# Nanobody design against an Arm DNA-binding domain

The starting design is a nanobody that lays CDR3 along a strand of its target, an Arm DNA-binding domain-containing protein from Chitinophagaceae, and sets CDR2 against a helix.

Target: MCKCSKIRRDGTSLIFIQYCYTSDKRTLLNTEVAIPPAYWKRSRIAANLPEIFGDPEALNKRLKAMLRIVEDIISHAVQKKIIDLLTFVKGTFKPDVGEKML

Starting design: QVQLQESGGGLVQAGGSLRLSCAASGSIDDSYYNGWYRQAPGKEREFVAAIFSRGTTIYADSVKGRFTISRDNAKNTVYLQMNSLKPEDTAVYYCAVIGMLPGEPDYWGQGTQVTVSS

Here is the predicted structure of the unmutated complex.
């Protein structure tokens, strides 16, 4: 189970993407998306998220876009024969890349 | 909920080939990836291969060039083609569906035995 972020002063917690290909190695990627933990259900932001925290459909689409970016980074690293994939993905991932660069 | 059923294990001579199959019951979201892992007696389970939602593959160094992971989306099935098998490939092989988002349960098959005789 991935480490959960602490609850911030506004009652929200950051969502992290976990990336792992071995049972004992995981990396956590900060999405910079934060919602109250009660609205994180079944691997998505619940449709009843209060509007002050954002639009749940838009936020869920951002999370899915970030997963695609993670796969793209992995694909690039494999093509370039990067040895430590977990470290490379961690150092390369930026949560706003998919919004502006693609 | 996803249930995983492995098949295709067995006894094979060194240098031989086997193809493992992992059929999934239910939809697998693109927030998951598929993997194959193996565990030999007295050893920790180790990574073998993974395939991500858009088809990117990664392999353990010990199997690169000999094993190929693939997916047939129409059959909701992931395969591991194992060629040039060696006695050190002897293990129970597990397929897995691994979540990339918090709180996602990982799904594991029950395992299939592969035995490579010299």
């Amino acid at each position: 189970m991935c480490k959960c972020s602490k609850i911030r002063r506004d009652g929200t917690s950051l969502i992290f993407i976990q990336y792992c290909y071995t049972s004992d190695k995981r990396t956590l990627l900060n999405t910079e998306v934060a919602i109250p933990p009660a609205y994180w259900k079944r691997s998505r932001i619940a449709a009843n998220l209060p509007e002050i925290f954002g639009d749940p459909e838009a936020l869920n689409k951002r999370l899915k876009a970030m997963l695609r970016i993670v796969e793209d980074i992995i694909s690039h690293a494999v093509q370039k024969k990067i040895i430590d994939l977990l470290t490379f993905v961690k150092g390369t991932f930026k949560p706003d890349v998919g919004e502006k660069m693609l | 909920q996803v249930q995983l059923q492995e098949s295709g294990g067995g006894l094979v001579q060194a240098g031989g080939s086997l193809r493992l199959s992992c059929a999934a019951s239910g939809s697998i979201d693109d927030s998951y990836y598929n993997g194959w892992y193996r565990q030999a007696p007295g050893k920790e389970r180790e990574f073998v291969a993974a395939i991500f939602s858009r088809g990117t593959t990664i392999y353990a160094d010990s199997v690169k060039g000999r094993f190929t992971i693939s997916r047939d989306n129409a059959k909701n099935t992931v395969y591991l083609q194992m060629n040039s098998l060696k006695p050190e490939d002897t293990a129970v092989y597990y397929c897995a569906v691994i979540g990339m988002l918090p709180g996602e349960p990982d799904y594991w098959g029950q395992g299939t035995q592969v035995t490579v005789s010299s």

Numbering is sequential along each chain, not by an antibody scheme. Binder residues S53 to T56 surround target E71, while binder M100 pairs backbones with target Q18. All structures and outcomes here are computed predictions, untested by experiment. Each design modifies the incumbent, the best design so far.

## Design 1: Y33→F and M100→F

In CDR1, Y33 hydrogen-bonds to the backbone of target C20; in CDR3, M100 rests against target I17 and L67. Predicted affinity after these changes stands far below the incumbent's. No reliable pose emerges. Losing the hydroxyl or crowding the interface with a rigid ring could be responsible.

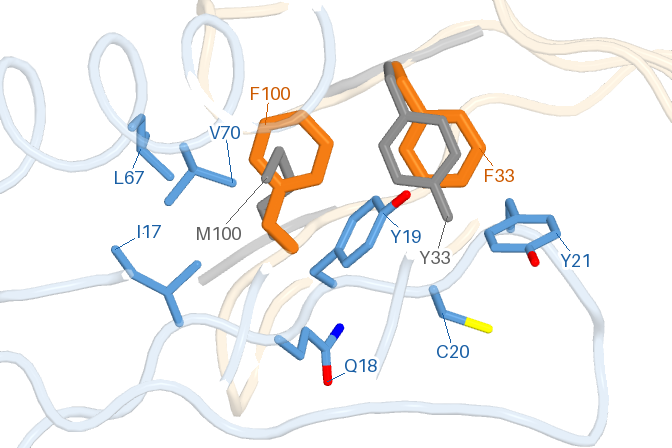
M100→F and Y33→F overlaid on the earlier pose, with old side chains gray, new ones orange and target residues, including I17, C20 and L67, blue. The close-ups each come from a single predicted structure, whose polar contacts are dashed; the text goes by what most predictions agree on, which may be fewer bonds.

## Design 2: D30→V

D30 in CDR1 forms salt bridges with target K64 and R68. For valine, the computed binding verdict is strongly unfavorable. The binder cannot be placed with confidence, so contacts do not explain the drop or show that the charge is essential.

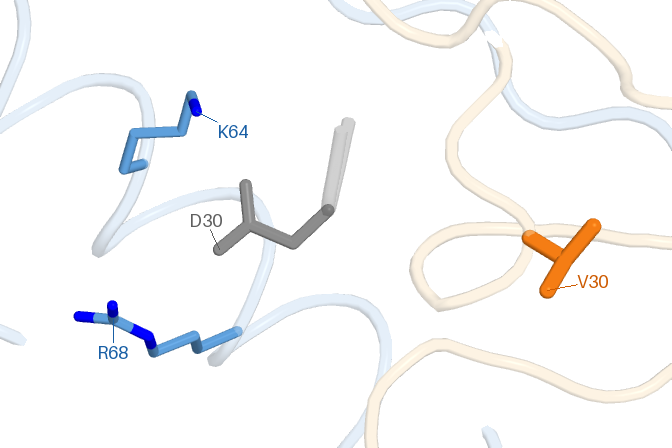
D30→V overlaid on the earlier pose, beside target K64 and R68.

## Design 3: G99→E and E104→D

In CDR3, the G99 backbone hydrogen-bonds to target Q18, and E104 to target S43. The prediction flags a possible large affinity loss. E99 pairs backbones with target Q18 and D104 forms a salt bridge with target R26, but the binder shifts, losing contacts with target C20 to T22. That displacement may outweigh the new bonds.

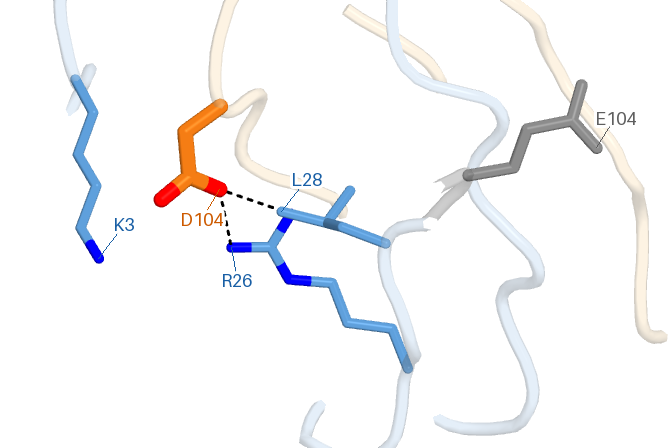
E104→D near target K3, R26 and L28, with the old binder overlaid on the new pose.

## Design 4: Y33→T and D106→S

Y33 bonds to the target's C20 backbone, and D106 in CDR3 pairs with target R26. Engineered into the incumbent, these changes loosen predicted binding. T33 hydrogen-bonds to target E71, and the S106 backbone to target Q18. The pose moves and binder R54 loses contacts with target E71, which may contribute.

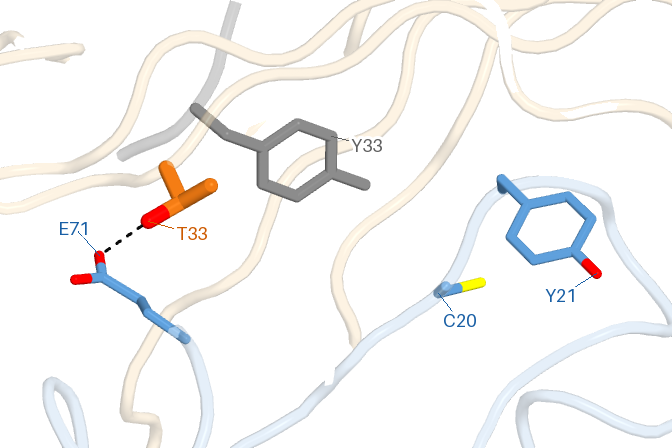
Y33→T with target C20, Y21 and E71.

## Design 5: D30→Y and D106→Y

Both aspartates form salt bridges, D30 with target K64 and R68, and D106 with target R26. Versus the incumbent, this design is predicted to bind about equally well. Y30 grazes target S43 and R44, while Y106 lies against target C20. The bridges seem dispensable, unless the new packing compensates.

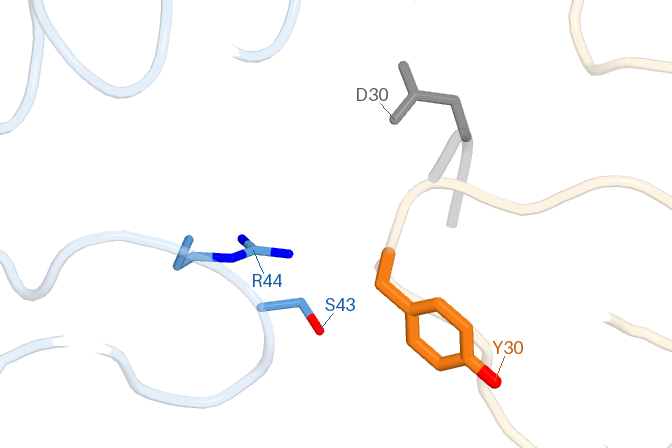
D30→Y near target S43 and R44, with the old binder overlaid on the new pose.

## Design 6: G99→P and L101→F

In CDR3, the G99 backbone bonds to target Q18, and L101 sits among target W40, S43 and L67. Modelled binding improves, and this design becomes the incumbent. P99 keeps the bond, while F101 additionally reaches target I15 and I17. The larger ring may fill this mostly hydrophobic pocket better, and proline may stiffen the loop, but their effects are not separated.

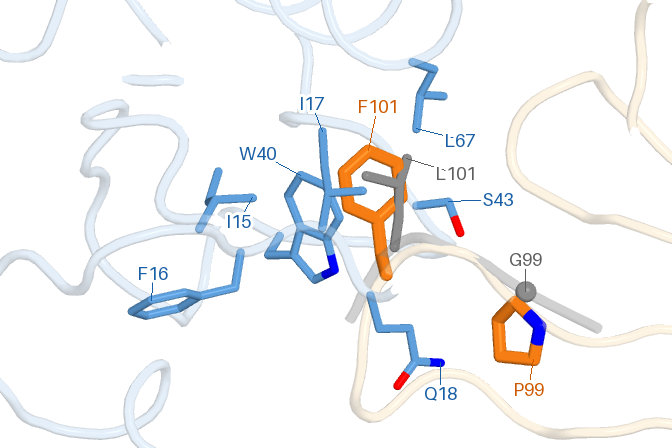
L101→F and G99→P with target I15, I17, Q18, W40 and L67.

## Design 7: Y32→L and R54→N

Y32 in CDR1 only brushes target S43. R54 in CDR2 lies along target R68 and E71 and forms a salt bridge with target D72. Expected affinity after the changes stands below the incumbent's. L32 makes no lasting contact, and N54 bonds only to the backbone of target E71. Binder S53, G55 and T56 lose their backbone bonds to that glutamate, suggesting a disturbed CDR2 loop.

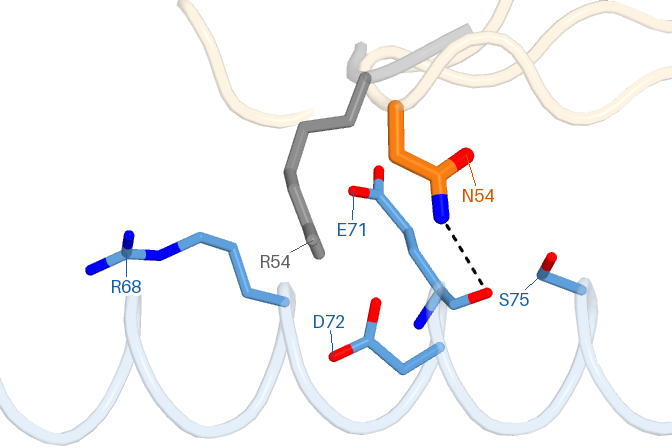
R54→N with target R68, E71 and D72.

## Design 8: T56→V

T56 in CDR2 bonds to target E71 through both backbone and hydroxyl, and touches target I74 and S75. For valine, the predicted binding verdict is unfavorable. V56 keeps the packing but loses the hydrogen bonds. A branched, nonpolar side chain probably keeps the backbone from settling against the carboxylate.

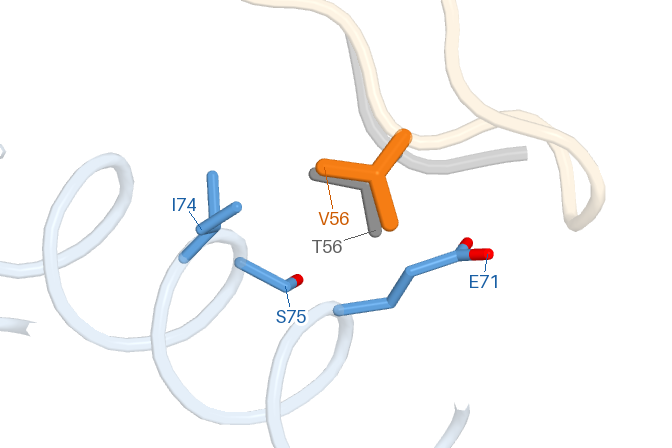
T56→V with target E71, I74 and S75.

## Design 9: R54→N and F101→S

R54 holds the target helix at R68, E71 and D72, while F101 fills the pocket by target W40. The model flags a possible severe affinity loss. It finds no dependable pose. R54→N also appears in the milder loss of design 7, so emptying the pocket plausibly adds to the damage.

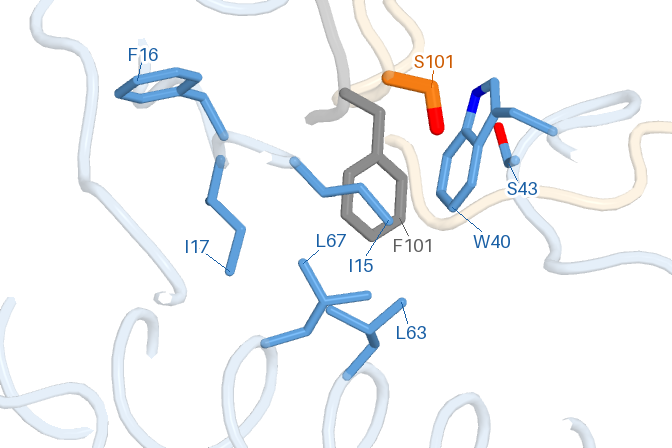
F101→S overlaid on the earlier pose, among target I15, I17, W40 and L67.

## Design 10: P102→W and E104→D

In CDR3, P102 touches target C2, F16, Q18 and L28, and E104 contacts target W40, R42 and S43. Built into the incumbent, the changes tighten predicted binding, and both carry forward. W102 pairs backbones with target F16 and extends over target K3 to S5 and R26. D104 keeps the hydrogen bonds to target W40 and S43. Unlike proline, tryptophan has a backbone NH to offer the strand, a plausible benefit, though neither change is tested alone.

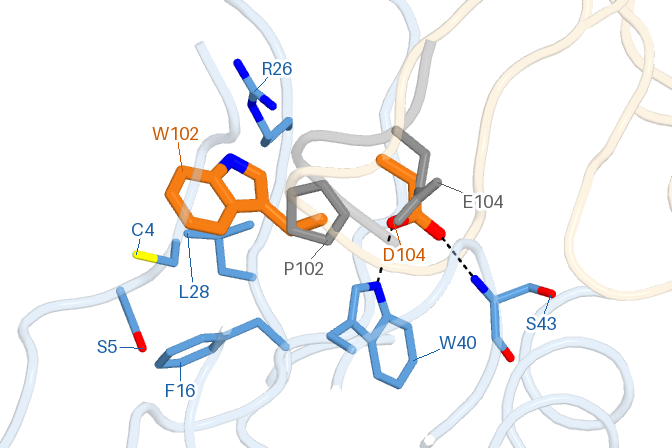
P102→W and E104→D with target F16, R26, L28, W40 and S43.

## Design 11: T56→A

T56 bonds to target E71 and rests against target I74 and S75. Versus the incumbent, the alanine design is modelled as about an equally good binder, and it is not adopted. A56 lacks the hydroxyl but, unlike valine, keeps the backbone bond to target E71, which appears to matter more.

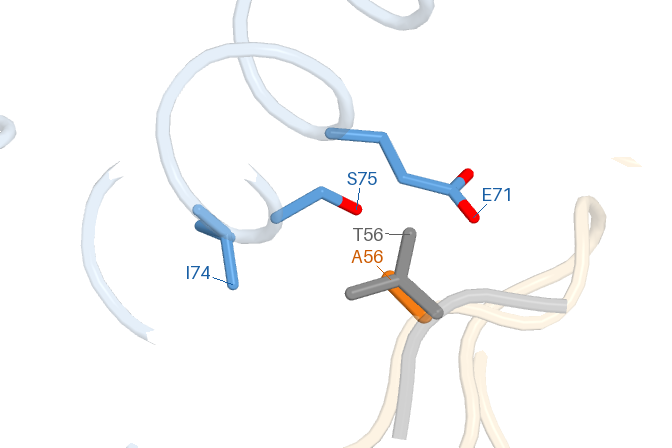
T56→A with target E71, I74 and S75.

## Design 12: D30→I and F52→L

D30 pairs with target K64, and F52 in CDR2 contacts target Y19, E71 and I74. Predicted binding holds, and the incumbent stays. I30 hardly reaches the target, while L52 retains target E71 and I74, apparently enough packing. Tolerance of isoleucine leaves the valine result in design 2 unexplained.

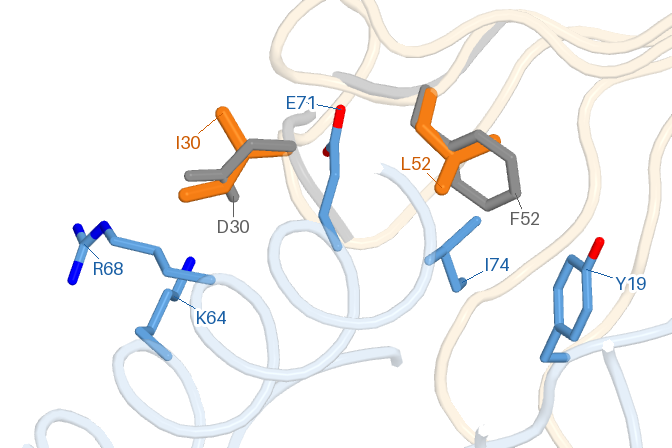
F52→L and D30→I with target Y19, K64, R68, E71 and I74.

## Design 13: T56→H and Y107→T

T56 hydrogen-bonds to target E71, and Y107 in CDR3 to target R42. Computed affinity after these changes falls below the incumbent's. H56 touches only target S75, T107 has no stable contact, and bonds to the target's C20 and Y21 backbones disappear. Histidine may be too bulky for the loop around target E71, though either change could contribute.

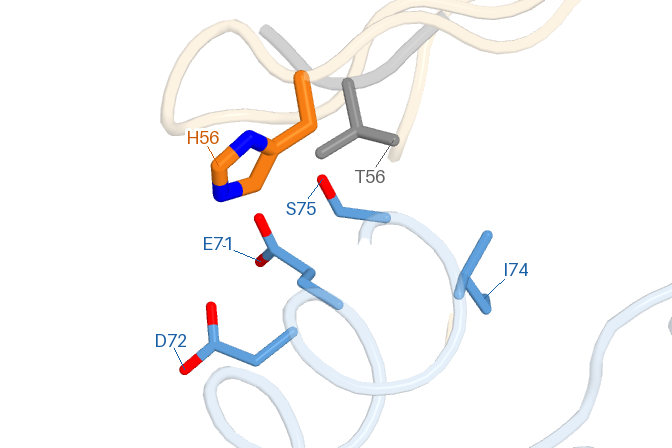
T56→H with target E71, I74 and S75.

## Design 14: W102→S and D104→G

W102 covers the surface around target F16 and L28, while D104 bonds to target W40 and S43. For this pair, the modelled binding verdict is unfavorable. S102 keeps the backbone pairing but covers only target C4 and F16, and G104 disengages. Backbone pairing seemingly cannot make up for losing both side chains.

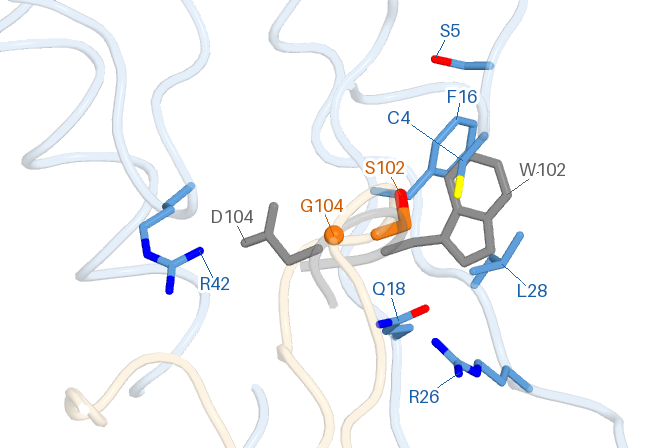
W102→S and D104→G with target C4, F16, L28 and R42.

## Design 15: F52→Y and W102→L

F52 touches target Y19, E71 and I74; W102 spreads around target F16. The prediction flags a possibly neutral effect on affinity, so neither change is kept. Y52 retains target E71 and I74. L102 keeps the backbone pairing and covers target F16 and L28, which may be the important part of that surface.

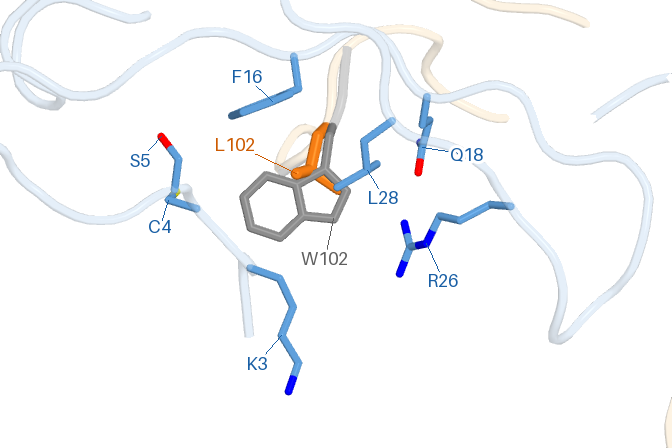
W102→L with target F16, Q18, R26 and L28.

## Design 16: F101→L and W102→P

F101 reaches target I15, I17 and L63 within its pocket, and W102 pairs with target F16. Introduced into the incumbent, these reversions weaken expected binding. L101 loses those pocket contacts, and P102 leaves the pairing for target C2, I15 and W40. This suggests that pocket filling, strand pairing or both matter.

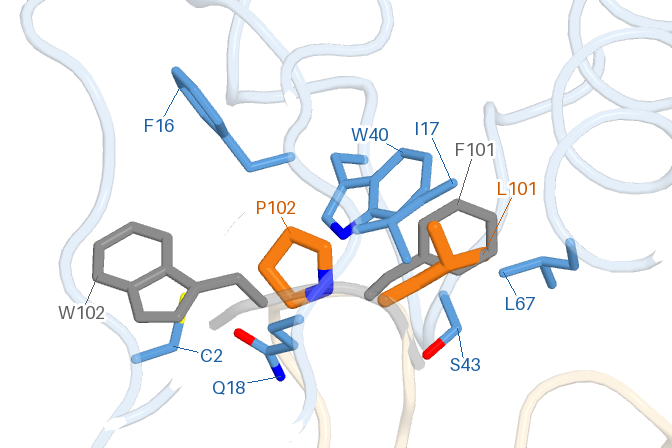
F101→L and W102→P with target F16, I17, W40 and L67.

## Design 17: G55→Q and W102→Y

The G55 backbone in CDR2 bonds to target E71, and that of W102 to target F16. Against the incumbent, this design is predicted to be a comparable binder and is set aside. Q55 only skims target E71, while Y102 preserves the pairing and much of the packing. The remaining CDR2 bonds probably suffice.

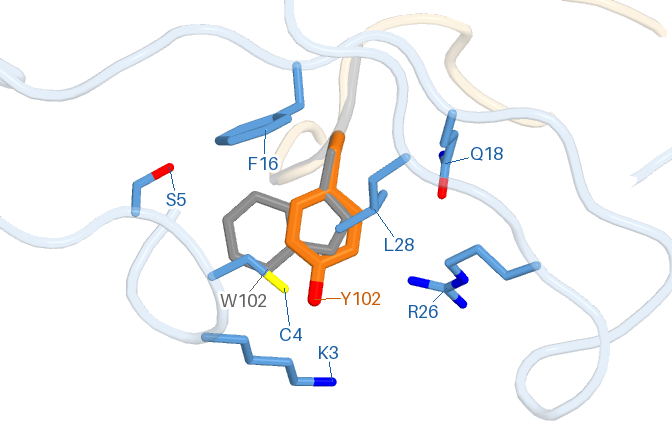
W102→Y with target K3, F16, Q18, R26 and L28.

## Design 18: I58→Q

I58 in CDR2 leans on target Y19 and Y21. With glutamine, computed binding improves, giving a new incumbent. Q58 keeps that packing, hydrogen-bonds to target Y19 and reaches target V78 and L85. A longer side chain with a polar tip seems to suit this mix of tyrosines and aliphatic residues.

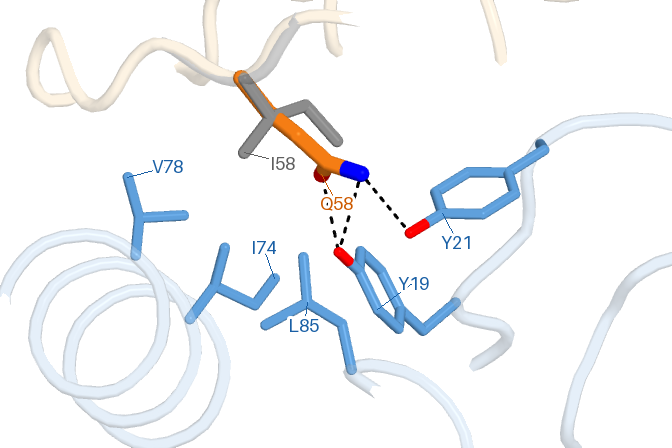
I58→Q with target Y19, Y21, V78 and L85.

## Design 19: Q58→W and G103→D

Q58 bonds to target Y19 and touches target Y21, while G103 in CDR3 just brushes target K3. Predicted affinity after the changes stands below the incumbent's. W58 gains target I74 but gives up the hydrogen bond and target Y21; D103 bonds to target S5. The losses at binder position 58 may be responsible, although removing a flexible glycine could also cost.

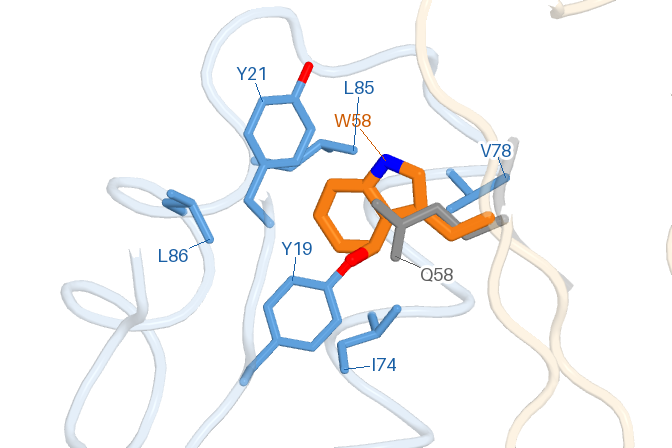
Q58→W with target Y19, Y21, I74, V78 and L85.

## What the target wants from a binder

Design 18 is the best overall. It carries I58→Q, G99→P, L101→F, P102→W and E104→D, has a confidently modelled interface, and is predicted to bind far better than the start.

Final design: QVQLQESGGGLVQAGGSLRLSCAASGSIDDSYYNGWYRQAPGKEREFVAAIFSRGTTQYADSVKGRFTISRDNAKNTVYLQMNSLKPEDTAVYYCAVIPMFWGDPDYWGQGTQVTVSS

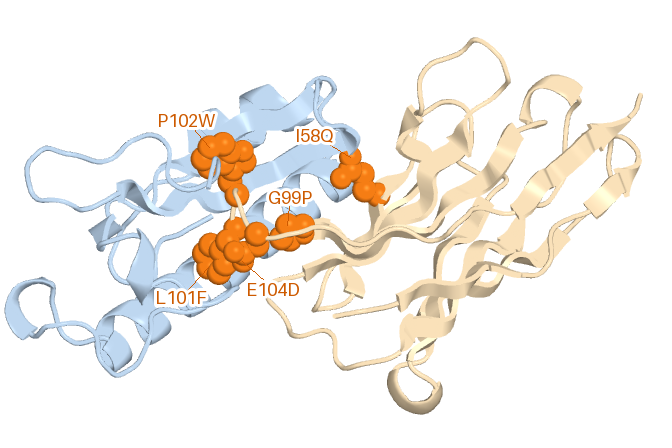
The final complex, with the target pale blue, the binder pale orange and changed side chains as orange spheres.

The predictions favor a CDR3 whose backbone pairs with target Q18 and F16 through binder positions 100 and 102. They prefer phenylalanine at 101, in the pocket lined by target I15, I17, W40 and L67, alongside proline at 99. Position 102 suits a sizeable hydrophobic or aromatic residue with a backbone NH: tryptophan, tyrosine or leucine. Binder D104 adds hydrogen bonds to target W40 and S43. These preferences all come from paired changes.

In CDR2, the predictions favor backbone bonds around target E71, with arginine at 54 and threonine or alanine at 56. Glutamine at 58 gives the only gain traced to a single change. Position 52 accepts leucine or tyrosine, and the salt bridges of binder D30 and D106 appear optional.

The predictions argue against valine at 56 and, for unclear reasons, at 30. Less certainly, they disfavor shrinking 101, stripping both 102 and 104, placing bulky rings at 56 or 58, and disturbing the bond from binder Y33 to the target's C20 backbone.